A nanobody against a Pseudomonas bacteriophage protein

A tyrosine sits on a strand at the heart of this site, with acidic side chains nearby and loops on either side. It belongs to our target, a bacteriophage protein from Pseudomonas, possibly a single domain of it.

The target sequence: MGMSAALSQDLLKYYFTAGAPITRPSAWYLSLHTADPGRSGGSEVAAGTDSAYARKAISFAVADAGSDGIFEAKNSADVNMNAGAVGASYIVTHVGVWTAATGGTFLGSIQLAVPLSTVAGTINSFATGDLYFEGI

The starting nanobody: QVQLVESGGGLVRPGGSLRLSCAASGSISSINVLGWYRQAPGKQRELVARIHRIQPTTYADSVKGRFTISRDNAKNAVYLQMNSLKPEDTAVYYCNARRYGPSDEDYWGQGTQVTVSS

Predicted starting complex, target first:
């Protein structure tokens, strides 16, 4: 999964028209999803499923060019989600990126190769460089 | 610093199979992306397959269903199983490793020749 509908529209406006894009984000947040978020960021873990769940701040850097000419935006530090609350029981299939801790604009999602089972006390962690978007 | 050495190339008839191996000089468990690329004479190097630490494996459309990339962290190796080989698969195959960190690292092997002909 790649860029959201909103991000795709902004990039096209920015590079191919005289129109200004919508506000440049000042912060980025990682979300957990139990199904494919689609282009709008659905299926995010809800408080009713896990009362300890919150999005976590994430930072990105553009990786140096690979020898294939494809650039990537990768997480520049580890991200550790909150431990699952008592009673939590769900499977994370995707992660998402937003411009705010709540609400905000959905920027895109990443499918996980292996879904993550989350129960009470589980800390879903993502090492530096494991979360990236390719600039195709 | 990671060194990559490919092996397993050779001459094979159309419809045959080969398994390429890429031995790494150090642990591959911390490497974010491992991949195989190929370059035929007169052509640009192209992606064949990538295997990621936590994201789904990626294949070029031309090899989907015929090639399988895998990794063995215990042996510090990455493999490319190539089935149903076609003359169009003839190329030098290169192993690639990318490690993201304070400074991004991009390592390449020397390549191994695969030739598919009758």
């Amino acid at each position: 999964m790649g860029m959201s509908a909103a991000l795709s529209q902004d990039l096209l406006k920015y590079y191919f028209t005289a129109g200004a894009p919508i506000t440049r984000p000042s912060a980025w947040y990682l979300s957990l999803h139990t199904a494919d978020p689609g282009r709008s960021g659905g299926s995010e873990v809800a408080a009713g499923t896990d009362s300890a769940y919150a999005r976590k701040a994430i930072s990105f850097a553009v990786a140096d060019a690979g020898s294939d000419g494809i650039f990537e935006a990768k997480n520049s530090a580890d991200v550790n989600m909150n431990a699952g609350a008592v009673g939590a029981s769900y499977i994370v299939t995707h992660v998402g990126v937003w411009t705010a801790a709540t609400g905000g604009t959905f920027l895109g999602s990443i499918q996980l190769a292996v879904p993550l089972s989350t129960v009470a006390g589980t800390i879903n962690s993502f090492a530096t460089g494991d979360l990236y978007f390719e600039g195709i | 610093q990671v060194q990559l050495v490919e092996s397993g190339g050779g001459l094979v008839r159309p419809g045959g199979s080969l398994r390429l191996s890429c031995a790494a000089s150090g642990s591959i468990s911390s490497i974010n992306v491992l991949g195989w690329y190929r370059q035929a004479p007169g052509k640009q190097r192209e992606l064949v397959a990538r295997i990621h630490r936590i994201q789904p494996t990626t294949y070029a459309d031309s090899v989907k269903g015929r090639f399988t990339i895998s990794r063995d962290n215990a042996k510090n190796a990455v493999y490319l199983q190539m089935n149903s080989l076609k003359p169009e698969d003839t190329a030098v195959y290169y192993c690639n490793a990318r490690r993201y960190g304070p400074s991004d690292e991009d390592y390449w092997g020397q390549g191994t020749q695969v030739t598919v002909s009758s």

Numbering runs sequentially along each chain, without an antibody scheme. All the structures and effects on binding here came from prediction, and none from experiment.

That tyrosine is the target's Y132, and the nanobody's V33, H52 and Q55 started out against it. The nanobody's CDR2 loop also reached the target's 110–113 stretch, while CDR3 faced the target's 63–68 stretch, E72 and K74. Each variant was compared with the baseline, meaning the best design so far. Throughout, the changed residues are the binder's, and the partners they touch are the target's.

We began with V33W+P56S. In CDR1, V33 had rested on Y132, and in CDR2, P56 had lain against Q111 and A113. Predicted affinity was essentially unchanged, so the starting design stayed. The tryptophan added a hydrogen bond to E72, but the serine only grazed the target and the binder's H52 lost its bond to Y132. Gains and losses may have cancelled.

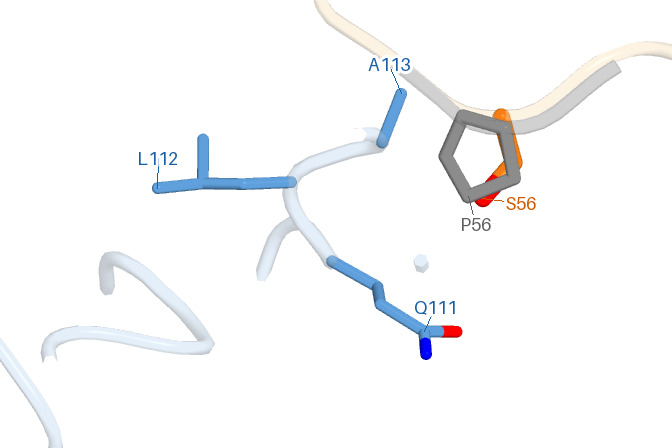
P56S beside target Q111, L112 and A113, with the old side chain in gray, the new one in orange and target residues in blue. In every panel, a dashed line is a polar contact in that particular model; the text goes by what most predictions agree on, which may be fewer bonds.

R98K+Y100R altered CDR3, where R98 formed salt bridges with D68 and E72, and Y100 touched A63, K74 and G129 while hydrogen bonding to E72. The variant scored below the baseline, and no reliable pose emerged. One possibility is that an arginine at 100 sat poorly beside the target's positively charged K74.

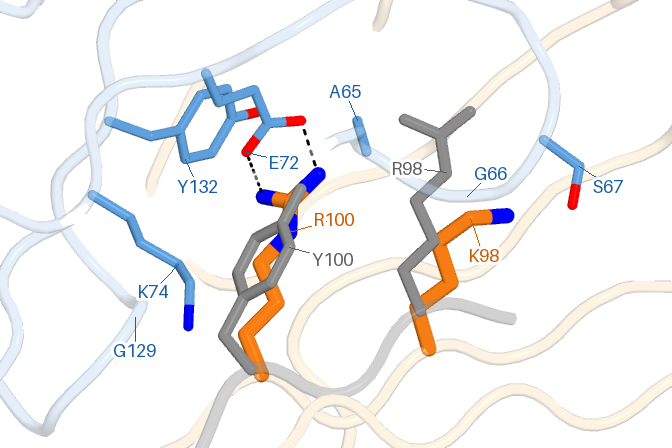
R98K+Y100R near target E72, K74, G129 and Y132.

Back in CDR2 came H52Y+P56L. The histidine had packed against and hydrogen bonded to Y132, and the proline still bordered Q111 and A113. This pair was predicted to boost binding and became the baseline. Y52 stayed on Y132 and bonded to E134, while L56 made a backbone-to-backbone hydrogen bond with Q111. Proline lacks an amide hydrogen, so replacing it may have allowed that pairing, although serine had not achieved it. Either change could have supplied the gain.

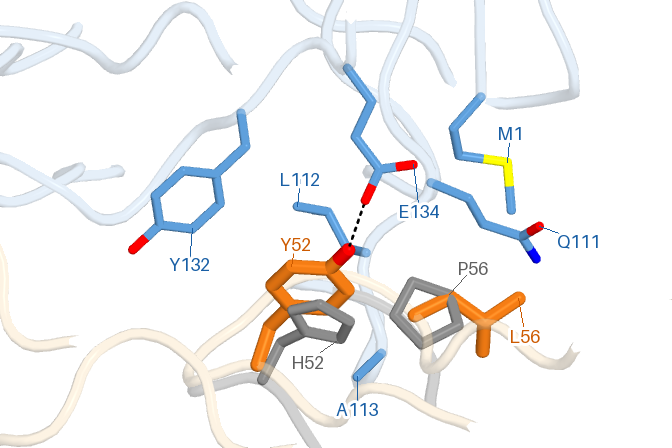
H52Y+P56L with target Q111, A113, Y132 and E134.

Then came N32E+R50N. N32, in CDR1, was hydrogen bonding to Y132 and the G129 backbone, and R50, in CDR2, formed salt bridges with D68, E72 and E134. Predicted affinity was far lower, with no trustworthy pose. Removing a positive charge and adding a negative one probably suited this acidic surface badly.

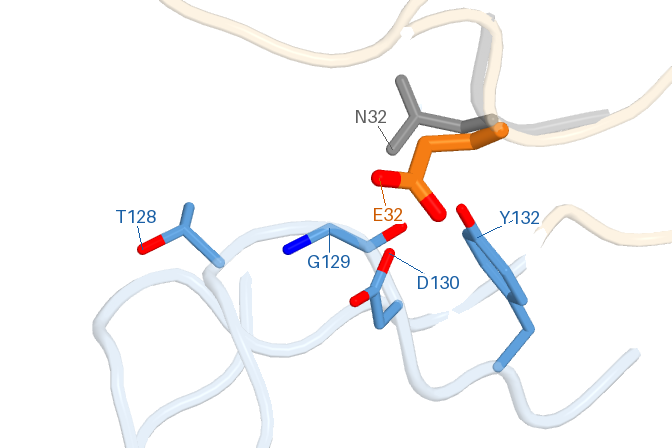
N32E, laid onto the earlier design's pose, near target G129, D130 and Y132.

R98F+D106N changed two CDR3 residues that were hardly engaged in this baseline: R98 brushed E72 and the loop around A65, and D106 skimmed G66 and S67. The variant was expected to enhance affinity, and both changes were carried forward. F98 settled against A63, A65 and Y132, and N106 hydrogen bonded to S67 and the backbone of D64 and G66. The binder's V33 and Y37 also gained contact with that loop, though Y52 lost its bond to E134. Plausibly the ring filled a nonpolar patch, while the neutral amide suited a loop already carrying aspartates.

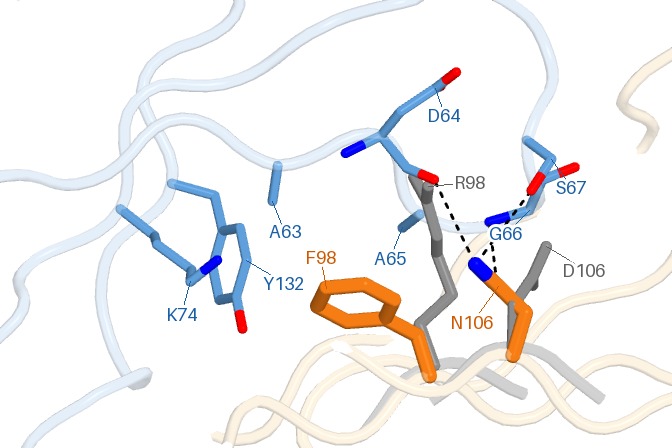
R98F+D106N with target A63, D64, A65, G66, S67 and Y132.

F98L+D104E revisited that phenylalanine on A63, A65 and Y132, together with CDR3's D104, which formed a salt bridge with K74. Predicted affinity was lower. The glutamate kept the bridge, but the leucine held only Y132, and the binder's V33 and Y37 let go of A65. The smaller side chain may have been unable to span the patch.

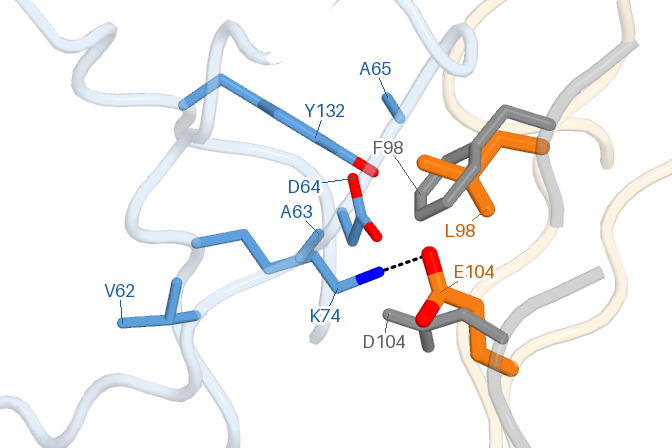
F98L+D104E near target A63, A65, K74 and Y132.

In Y52V+Q55I, the outgoing tyrosine had leaned on Y132, and the glutamine had touched I110 and Y132 and bonded to the latter's backbone. The variant scored far below the baseline and could not be placed with confidence. Valine is short and isoleucine has no side-chain hydrogen bonding, so both holds on Y132 may have suffered.

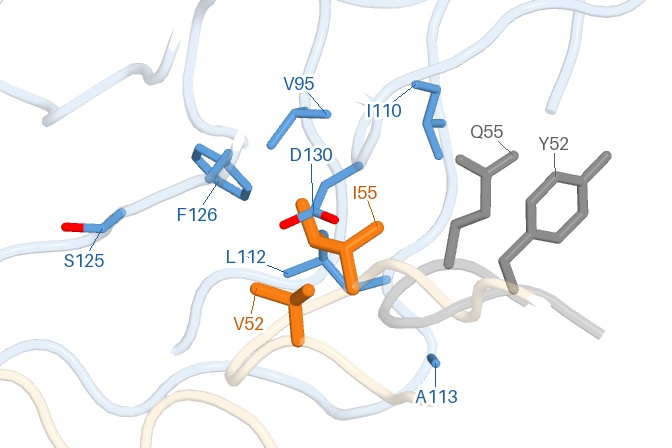
Y52V+Q55I with target I110, L112, F126 and D130.

F98Q+N106D replaced the ring on A63, A65 and Y132 and the amide bonded to D64, G66 and S67. It was predicted to diminish binding sharply, and the pose was uncertain. A polar group on the nonpolar patch and a charge returned to the acidic loop were both plausible causes.

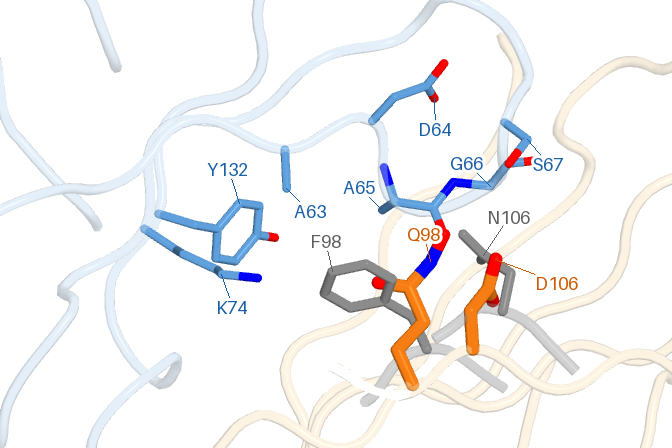
F98Q+N106D beside target A63, D64, A65, S67 and Y132.

Next was N32Y+L56K, where N32 had bonded to the G129 backbone and touched Y132, and L56 had paired with Q111. This was expected to reduce affinity. K56 preserved the backbone pairing, but Y32 found no lasting partner, and the binder's V33, I54 and N106 each shed some packing. A bulky ring at 32 may have fitted poorly, though the lysine could also have contributed.

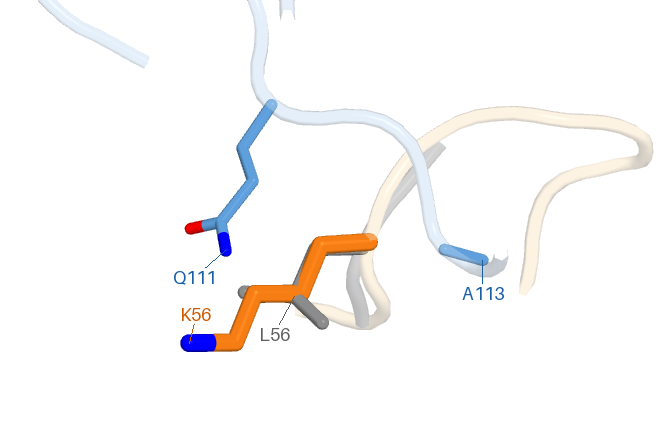
L56K next to target Q111 and A113.

Y52M+I54L took the ring off Y132 and reshaped I54, a CDR2 residue that nestled against F126, D130 and L131 and shared a backbone hydrogen bond with A113. Predicted affinity fell far below the baseline's. Methionine still reached Y132, and leucine kept the backbone bond but lost F126 and L131. Leucine and isoleucine differ only in branching, so shape may matter greatly here, although the lost ring at 52 is an equally live explanation.

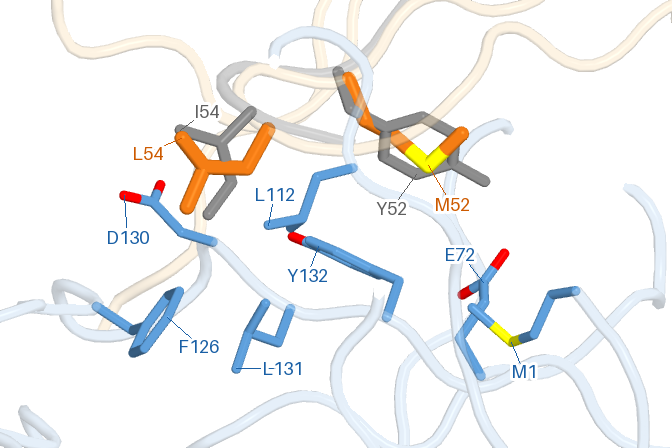
Y52M+I54L with target F126, D130, L131 and Y132.

With I54Y+Q55G, the isoleucine on F126, D130 and L131 gave way to a large ring, and the glutamine on I110 and Y132 lost its side chain. The pair was expected to reduce affinity greatly, and no dependable pose was found. Crowding at 54 and an empty space at 55 could each account for that.

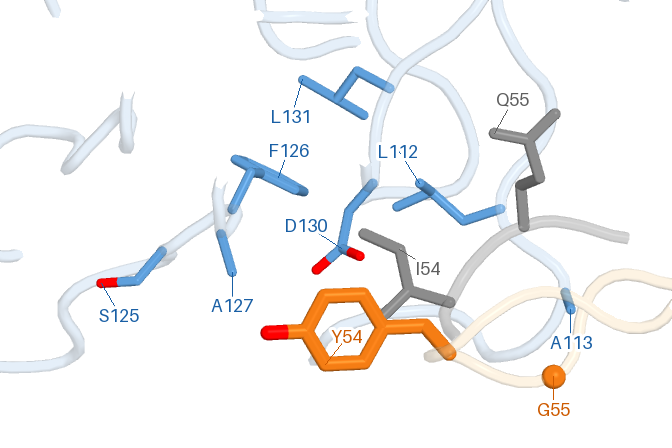
I54Y+Q55G near target A113, F126, D130 and L131.

Y52F+L56G removed the hydroxyl from the ring on Y132 and the side chain that lay on Q111. It scored far below the baseline. F52 still touched Y132, now with M1 and E134, whereas G56 lost the Q111 pairing, and the binder's N106 lost its bonds to D64 and S67. Glycine's flexibility may have loosened CDR2, but a role for the hydroxyl could not be excluded.

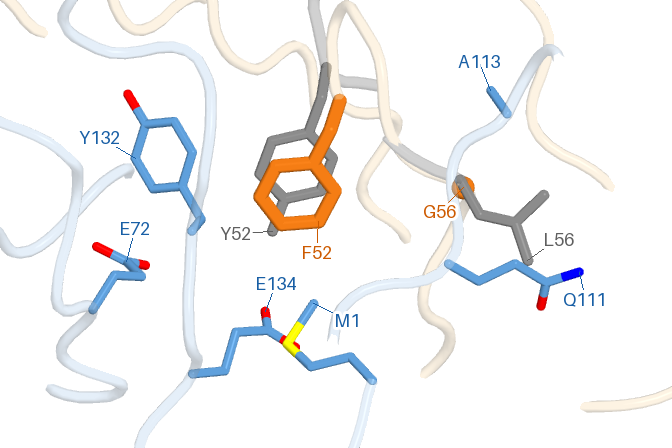
Y52F+L56G with target M1, Q111, A113, Y132 and E134.

L56F+N106D enlarged the residue paired with Q111 and restored a charge to the one bonded to D64, G66 and S67. Predicted affinity was lower. F56 kept the leucine's contacts, while D106 held G66 and S67 but lost the D64 backbone. Aspartate cannot donate a hydrogen bond as asparagine does, which may explain the loss. The drop was milder than with F98Q+N106D, hinting that the glutamine had done harm of its own.

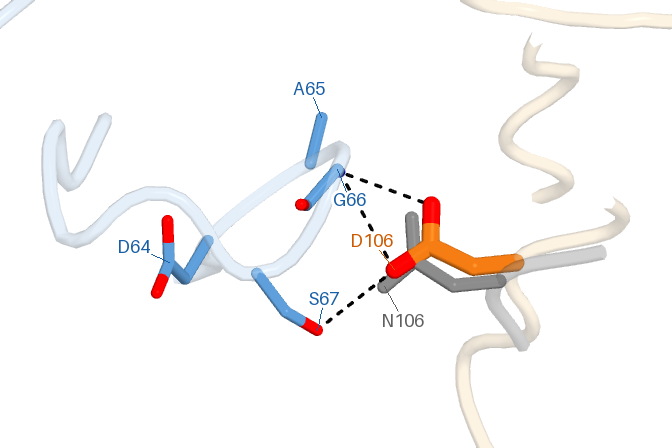
N106D beside target D64, A65, G66 and S67.

N32F+Y52E changed two residues that rested on Y132, the asparagine also bonding to the G129 backbone. It was predicted to diminish binding severely and gave no credible pose. Phenylalanine could not supply that side-chain bond, and glutamate probably brought negative charge too near the target's E72 and E134.

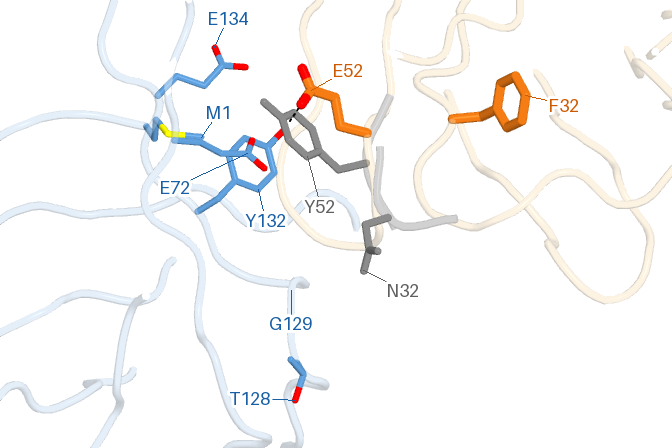
N32F+Y52E near target E72, G129, Y132 and E134.

For V33L+I54S, the valine had been sitting against A65 and Y132, and the isoleucine against F126, D130 and L131. Predicted affinity was much lower, again without a reliable pose. A small polar serine likely left the nonpolar surface at 54 uncovered. The leucine's share was unknown.

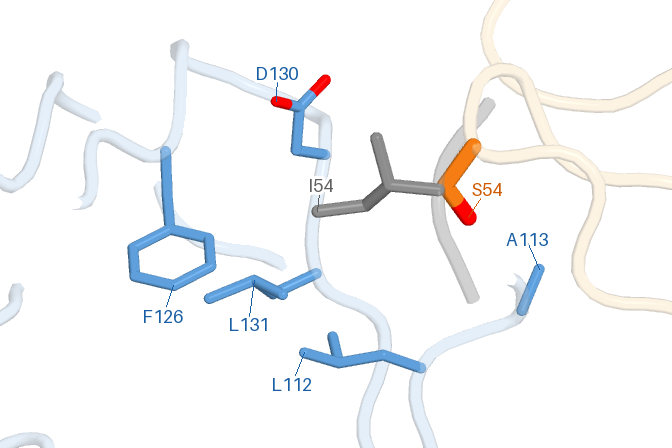
I54S, laid onto the earlier design's pose, with target F126, D130 and L131.

L56A+Y100H trimmed the leucine on Q111 and exchanged the CDR3 tyrosine, which by now lay against K74, S76 and T128. The variant scored above the baseline and replaced it. A56 retained both the packing and the backbone bond with Q111, so a long side chain appeared unnecessary. H100 hydrogen bonded to K74 and packed against it, T128 and G129. A neutral histidine can accept a bond from lysine, which may have helped, though neither change was tested alone.

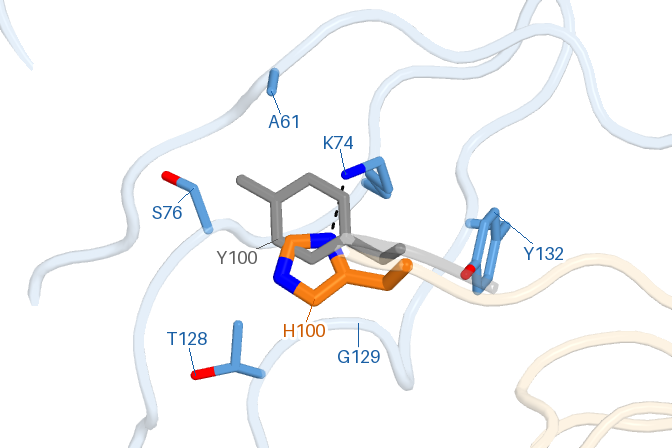
Y100H with target K74, S76, T128 and G129.

I54Y+F98W put larger rings in place of the isoleucine on F126, D130 and L131 and the phenylalanine on A63, A65 and Y132. It was expected to reduce affinity steeply, and its pose was unresolved. Since I54Y had already appeared in a variant with a large predicted loss, this said little about tryptophan at 98.

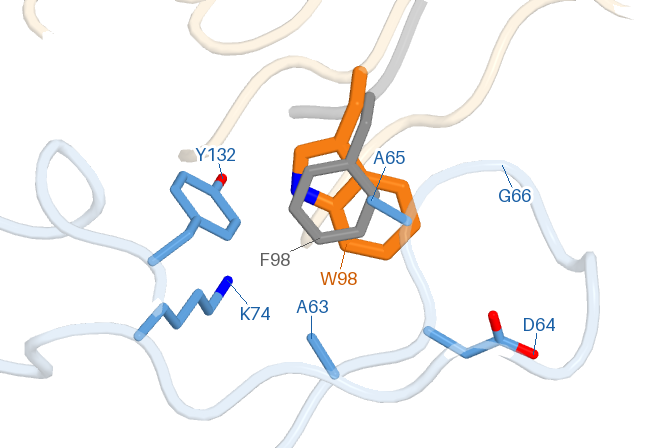
F98W near target A63, A65 and Y132.

N32S+N106Q shortened the asparagine on G129 and Y132 and lengthened the one bonded to D64, G66 and S67. Predicted affinity held about level, and the baseline stood. S32 kept Y132 but lost the G129 bond, while Q106 preserved the loop bonds and also touched A65. The amide group seemed to matter more than its exact reach.

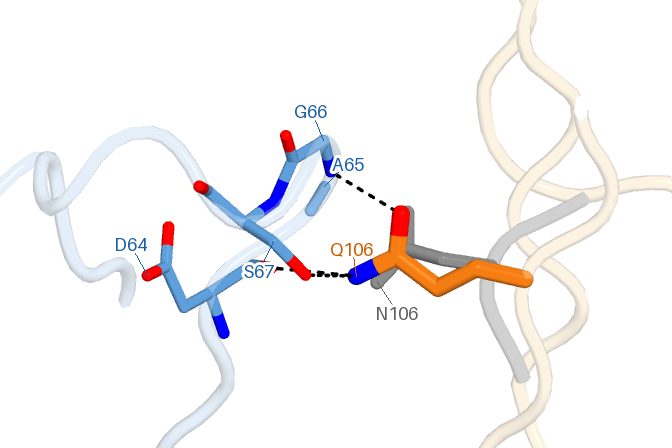
N106Q beside target D64, A65, G66 and S67.

The best design overall therefore carried H52Y+P56A+R98F+Y100H+D106N. Its predicted affinity was far higher than the starting nanobody's, although confidence in the modelled interface was only moderate.

The final sequence: QVQLVESGGGLVRPGGSLRLSCAASGSISSINVLGWYRQAPGKQRELVARIYRIQATTYADSVKGRFTISRDNAKNAVYLQMNSLKPEDTAVYYCNAFRHGPSDENYWGQGTQVTVSS

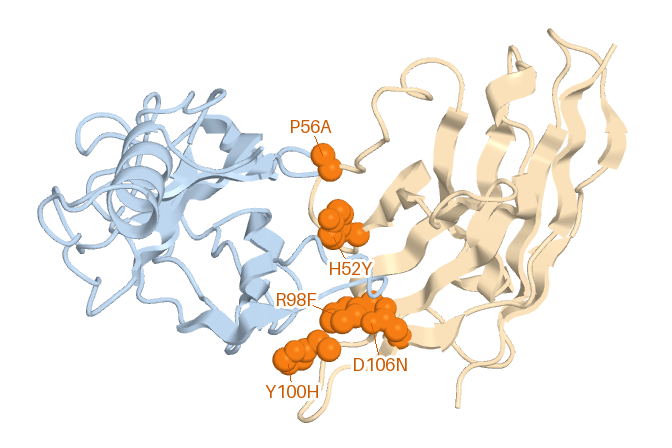
The whole final complex, with the target in pale blue, the binder in pale orange and the side chains that differ from the start as orange spheres.

So what does this target want from a binder? Because the changes came in pairs, the answers are inferences. The predictions favor surrounding the target's Y132 with tyrosine at binder position 52, glutamine at 55 and phenylalanine at 98, which also covers the target's A63 and A65. They favor isoleucine at 54 against the target's F126 and L131, since every variant replacing it lost heavily. At 56 they favor a residue that keeps the backbone pairing with the target's Q111, and alanine was enough.

Around that core, they favor arginine at 50 facing the target's D68, E72 and E134, and histidine at 100 with an acidic residue at 104 facing its K74. A neutral amide at 106 suited the target's D64–S67 loop, and a small polar residue suited position 32. They argue against added negative charge at 32, 52 or 106, bulky rings at 32 or 54, glycine at 55 or 56, and giving up the aromatic ring at 52 or 98.